Shaping a minibinder for a MarR family regulator

The target was a MarR family transcriptional regulator from Alphaproteobacteria, possibly just one domain of the full protein. Its binding site spanned helices, a neighbouring strand and loops, mixing positively charged side chains with nonpolar patches.

Target sequence: MSKEYHIRELIMRLARLDVSESWAEDLNPAQRAVLEYLSRANKFSRSPSHVAAFLGTTRGTISQTFKALLQKNYVTEKRSQSDKRVISFDLTQKGRALLARPRLLISGLESLDSSEQNALLSTLQSTLNSLLEQNKGQPFGLCKECRHFTSSNGGGYCNLLSEKLAPPETEQICHEQDPL

The starting binder was a helical protein of 76 residues: MTLEELQAKIDDPDSDLRELIGDIAAKIDEVPPGEFDELDNAFDELFLKVVDDPELTAELDRLYEKFRERVRERRR

Every structure and effect described here came from computational prediction, and none was measured. Each step made substitutions in the binder, always starting from the running best.

The first step was F47G+V51F+D61Q. In the binder's third helix, F47 lay against target R59 and G60, and V51 against target S63, Q64 and K67. In its fourth, D61 hydrogen bonded to the target's G60 backbone. Predicted affinity was far lower, and no reliable complex emerged. Removing a ring, adding bulk nearby or disturbing the hydrogen bond could each have been responsible.

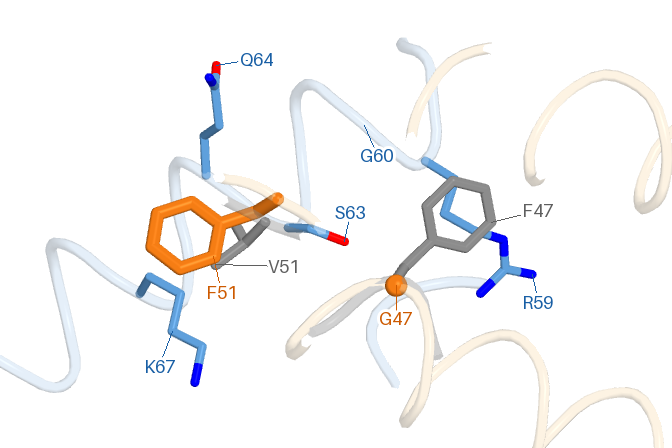
V51F and F47G near target R59, G60, S63, Q64 and K67, with old side chains gray, new ones orange and target residues blue. Here and below, any dashes link polar atoms that lie close in one sampled model; only those that persist from model to model count as bonds in the text.

Next came F43I+D52E. Binder F43 grazed target R59, while D52, in a loop, formed a salt bridge with target K67. The pair was predicted to impair binding. E52 kept the bridge, but I43 made no lasting contact and binder D40 lost its bridge to target R59. The phenylalanine may have helped support that part of the interface.

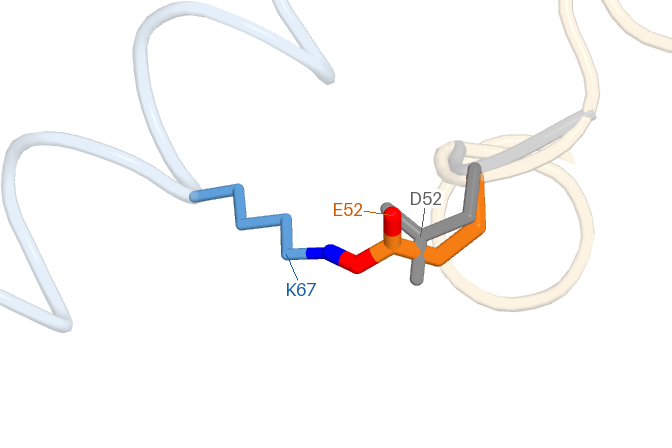
D52E beside target K67.

Step three tried D44T+F47W, again changing the ring against target R59 and G60. Binder D44, in helix three, touched target P48, hydrogen bonded to the S49 backbone and paired with R59. The variant was predicted to bind far worse and had no dependable placement. Threonine lacks the charge for a salt bridge, and tryptophan may have been too large.

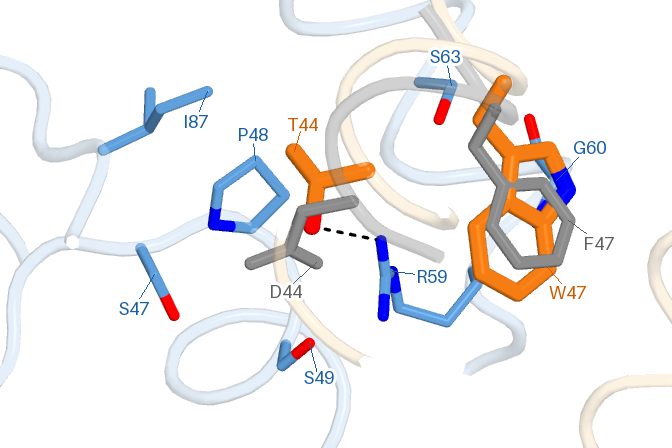
D44T and F47W among target S47, P48, S49, R59, G60, S63 and I87.

Step four combined Q7R+E45V+R68Y. Binder Q7, in helix one, rested on target R85, E45 paired with target R79 and touched I87, and R68 had no regular partner. Predicted affinity was higher, making this the running best. R7 hydrogen bonded to the target's R85 backbone, V45 kept the I87 contact, and Y68 stayed free. Binder E38 also gained a bridge to target R85. The new bonds, and a nonpolar valine against isoleucine, plausibly outweighed the lost R79 bridge.

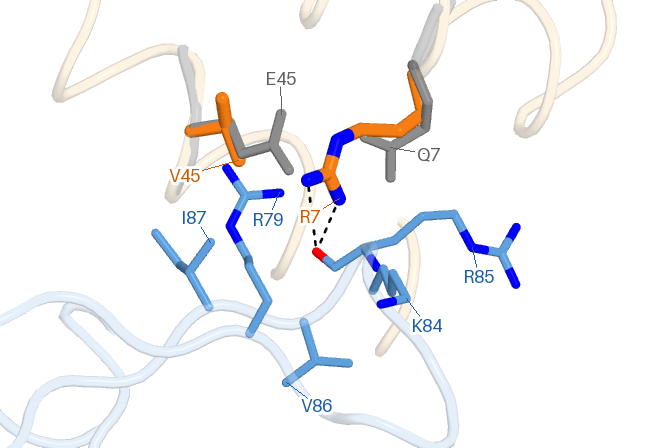
Q7R and E45V near target R79, R85, V86 and I87.

L48V+D61S+R76K followed. Binder L48, in helix three, contacted target S63 and F89, D61 held the target's G60 backbone, and the terminal R76 sat against target K136. These substitutions were predicted to impair binding severely, leaving the arrangement uncertain. Valine and serine may simply have been too short to reach the old partners.

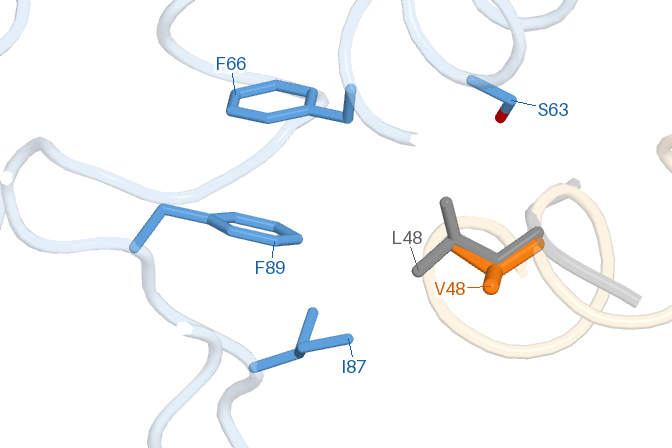
L48V near target S63, F66, I87 and F89.

In step six, R7Y+D61W replaced the arginine bonded to the target's R85 backbone and the aspartate bonded to its G60 backbone. Predicted affinity was much lower, with no trustworthy structure to inspect. Tryptophan seemed a poor substitute for a compact hydrogen bond acceptor, though the tyrosine could have contributed.

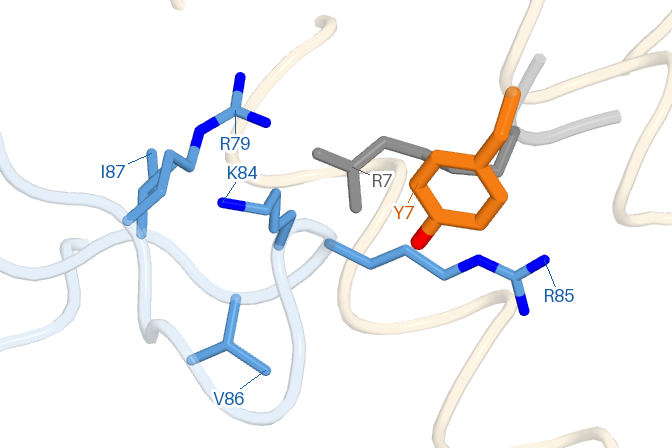
R7Y near target R79, K84, R85 and I87.

Step seven changed the binder's tail with R72A+R75Y+R76K. R72 brushed target N135 and K136, R75 hydrogen bonded to target Q138, and R76 touched K136. This design was predicted to bind worse. None of the replacements held on to the target, suggesting that these peripheral contacts had some value.

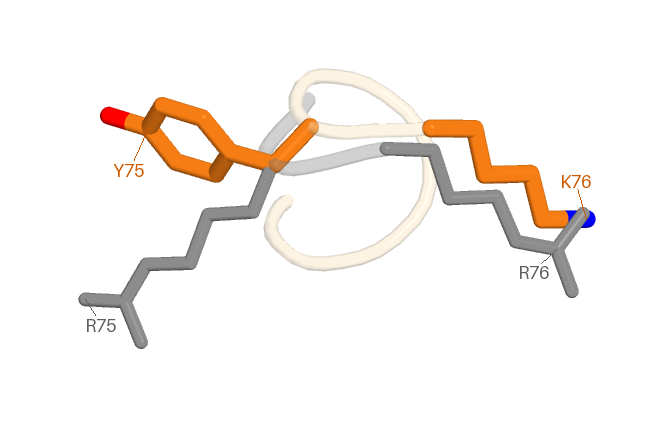
R76K and R75Y, with the old binder laid onto the new pose and no target residue close enough to draw.

R7K+D44E came next. Binder R7 engaged target R85, while D44 nestled among target P48, S49 and I87 and paired with R59. Although both charges were preserved, predicted affinity was far lower. K7 lacked the backbone bond to R85. E44 kept the R59 bridge but left I87, and binder D40 lost a hydrogen bond to target S49. Side chain geometry apparently mattered as well as charge.

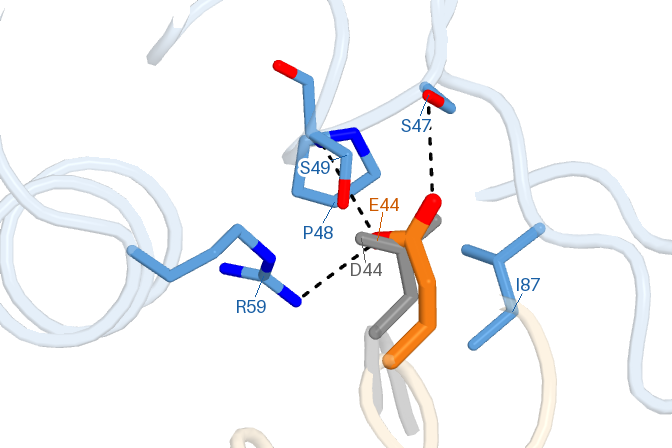
D44E among target S47, P48, S49, R59 and I87.

Step nine was D44Q+Y64Q+R75Y. Binder D44 paired with target R59, Y64 in helix four lay against that arginine and hydrogen bonded to it, and R75 bonded to target Q138. The set was predicted to impair binding greatly, and no credible complex formed. Taking both an acid and an aromatic ring away from R59 was a likely cause.

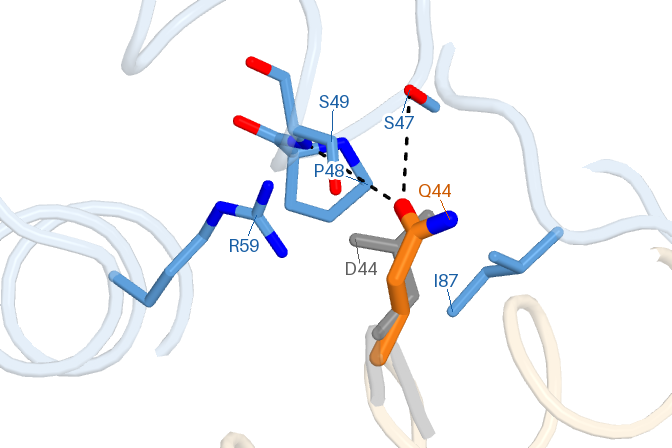
D44Q among target S47, P48, S49, R59 and I87.

With R7D+D61S, step ten revisited the residues bonded to the target backbone at R85 and G60. The result was predicted to bind much worse. D7 formed a salt bridge with target R85 but approached the like charge of target D83. S61 made no stable contact, and binder T57 also left target G60. The new bridge apparently could not offset these costs.

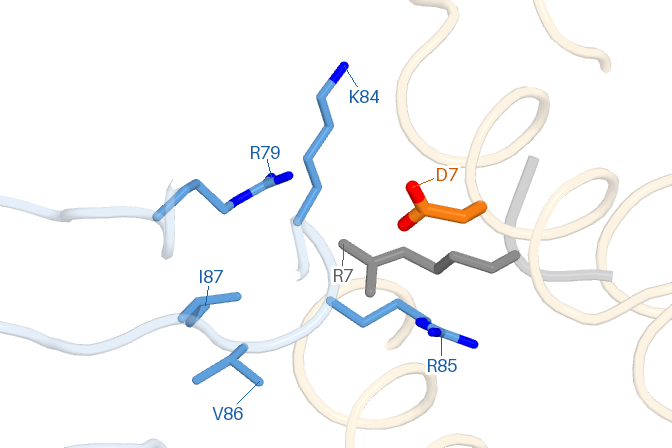
R7D near target R79, K84, R85 and I87.

Step eleven introduced L48M+R72W. Binder L48 touched target S63 and F89, and R72 only skimmed target N135 and K136. The pair was predicted to improve binding and became the running best. M48 reached target S63 and F66, while W72 settled on target K136 and G137. Binder Y68 now bonded to the K136 backbone, and binder E69 paired with its charge. Flexible methionine may have fitted its patch better, and tryptophan offered the lysine a broad surface without repulsion.

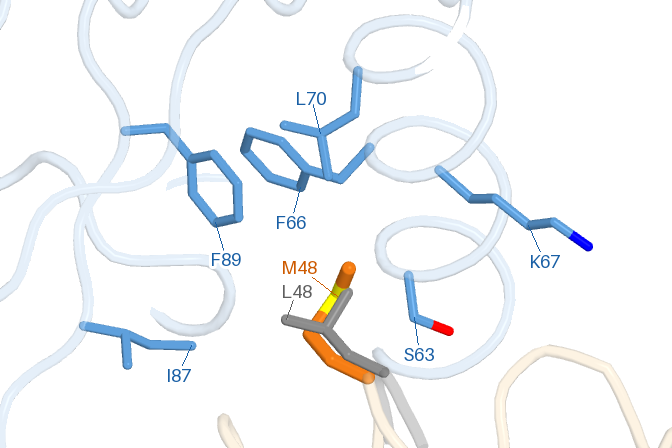
L48M near target S63, F66, K67, L70, I87 and F89.

A8D+D11A then moved an acid along helix one. Binder A8 had no persistent contact, and D11 scarcely reached target R79. Predicted affinity was higher, so this became the running best. D8 and binder E4 both paired with target R85, replacing binder E38, while A11 only grazed it. Binder R7 traded its backbone bond for a bridge to target D83. Better matching of charges along this target loop probably helped.

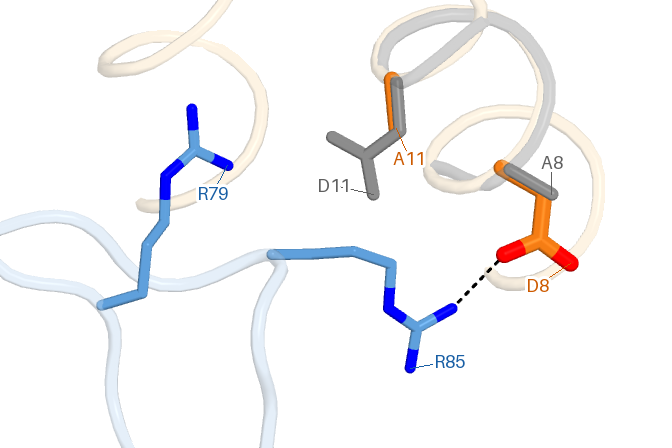
A8D and D11A near target R79 and R85.

Step thirteen tested D44E+F47L. Binder D44 bonded to target S47, S49 and R59 and touched P48 and I87, while F47 covered target R59 and G60. The variant was predicted to bind far worse. L47 kept the same neighbours, but E44 lost the R59 bridge and the I87 contact. As before, glutamate seemed too long for this spot, although the smaller leucine might have shared the blame.

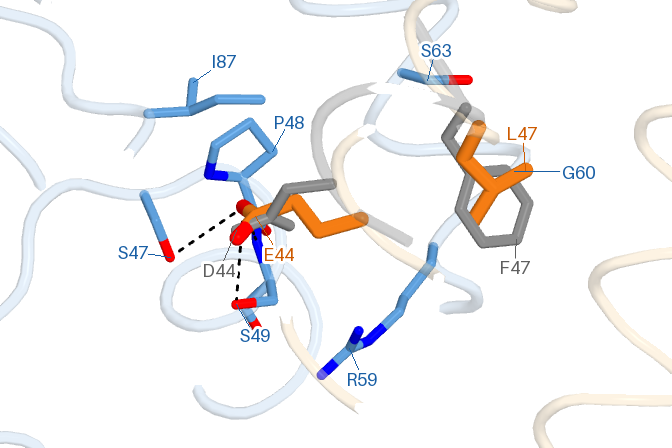
D44E and F47L among target S47, P48, S49, R59, G60 and I87.

E4K+D44H replaced the acids paired with target R85 and R59, respectively. Predicted affinity was again much lower. K4 had no settled partner, and binder R7 lost its bridge to target D83. H44 lay against target P48, I87 and F89 without the aspartate's polar bonds, for which packing alone seemed a poor exchange.

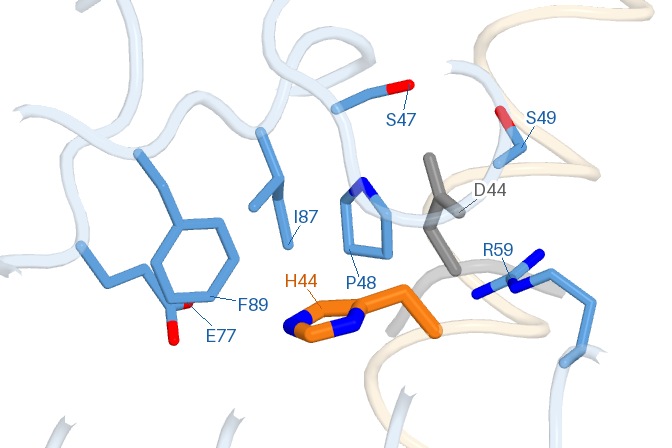
D44H near target P48, S49, R59, I87 and F89.

Step fifteen, D44K+V45I, altered the aspartate paired with target R59 and the valine resting on target I87. It was predicted to impair binding sharply, and the binder found no convincing position. Lysine would have put a positive charge beside R59, a likelier problem than isoleucine's extra carbon.

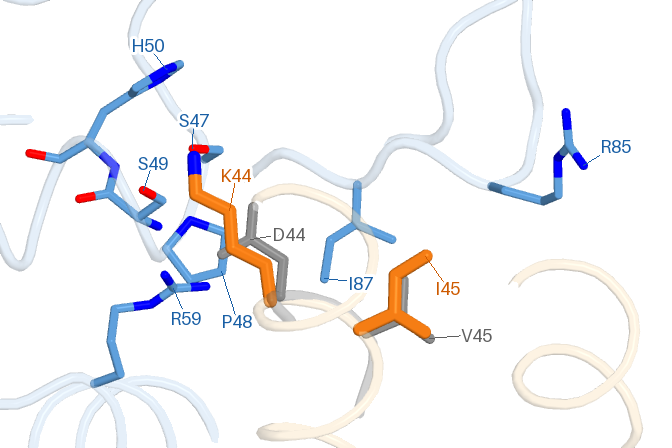
D44K and V45I near target S49, R59, R85 and I87, with the variant laid onto the earlier design's pose.

In Y68P+R75M, the old tyrosine touched target K136 and bonded to its backbone, while the old arginine lightly brushed target G137, Q138 and P139. This variant was predicted to bind worse. Neither replacement maintained contact. Proline could not supply the tyrosine's hydrogen bond and may also have distorted helix four.

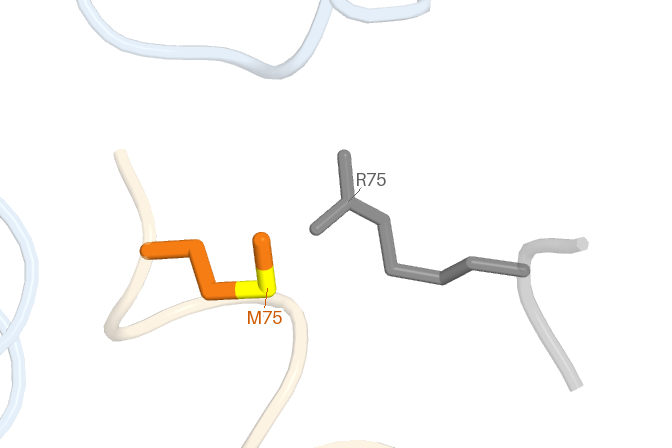
R75M, with the old binder laid onto the new pose and no target residue close enough to draw.

Step seventeen was R7W+D44F+D61W. Binder R7 paired with target D83, D44 paired with target R59, and D61 bonded to the target's G60 backbone. Predicted affinity was far lower, with no well-defined complex. Bulky rings probably could neither fit these polar sites nor reproduce their bonds.

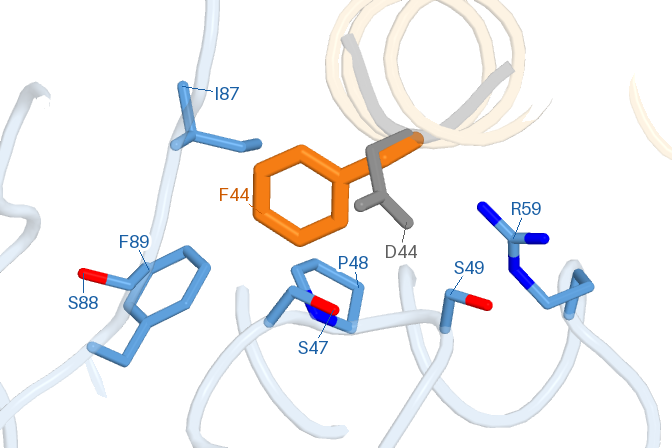
D44F near target S47, P48, S49, R59 and I87, with the variant laid onto the earlier design's pose.

The overall best came from step twelve and carried Q7R+A8D+D11A+E45V+L48M+R68Y+R72W. It had a confidently modelled interface and was predicted to bind far better than the starting design.

Final sequence: MTLEELRDKIADPDSDLRELIGDIAAKIDEVPPGEFDELDNAFDVLFMKVVDDPELTAELDRLYEKFYERVWERRR

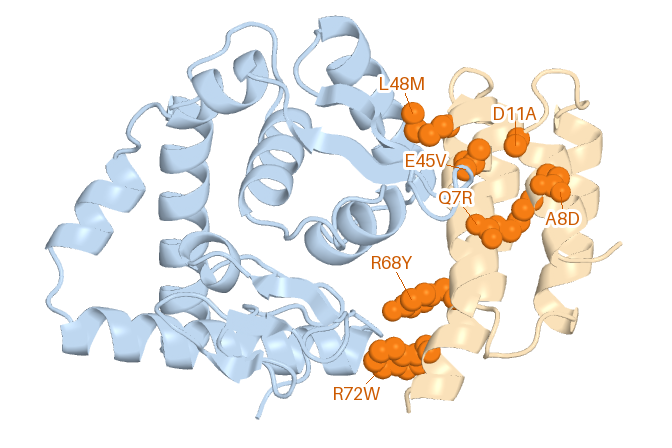
The final complex, with the target pale blue, the binder pale orange and side chains that differ from the start as orange spheres.

No substitution was tested alone, so the lessons rested on patterns. At the centre, the predictions favored aspartate at binder position 44, bonded to target S47, S49 and R59, and aspartate at 61, bonded to the target's G60 backbone. Binder D40, F47 and Y64 surrounded target R59 with further negative charge and aromatic surface. Nonpolar V45, M48 and V51 packed alongside, and D52 paired with target K67.

At the edges, the predictions favored acids at binder positions 4 and 8 for target R85, arginine at 7 for target D83, and aromatic rings at 68 and 72, with an acid at 69, around target K136. The changes to avoid were those that recurred in the lowest predicted affinities: replacing binder D44, even with glutamate, replacing D61, or swapping F47 for a smaller or larger side chain.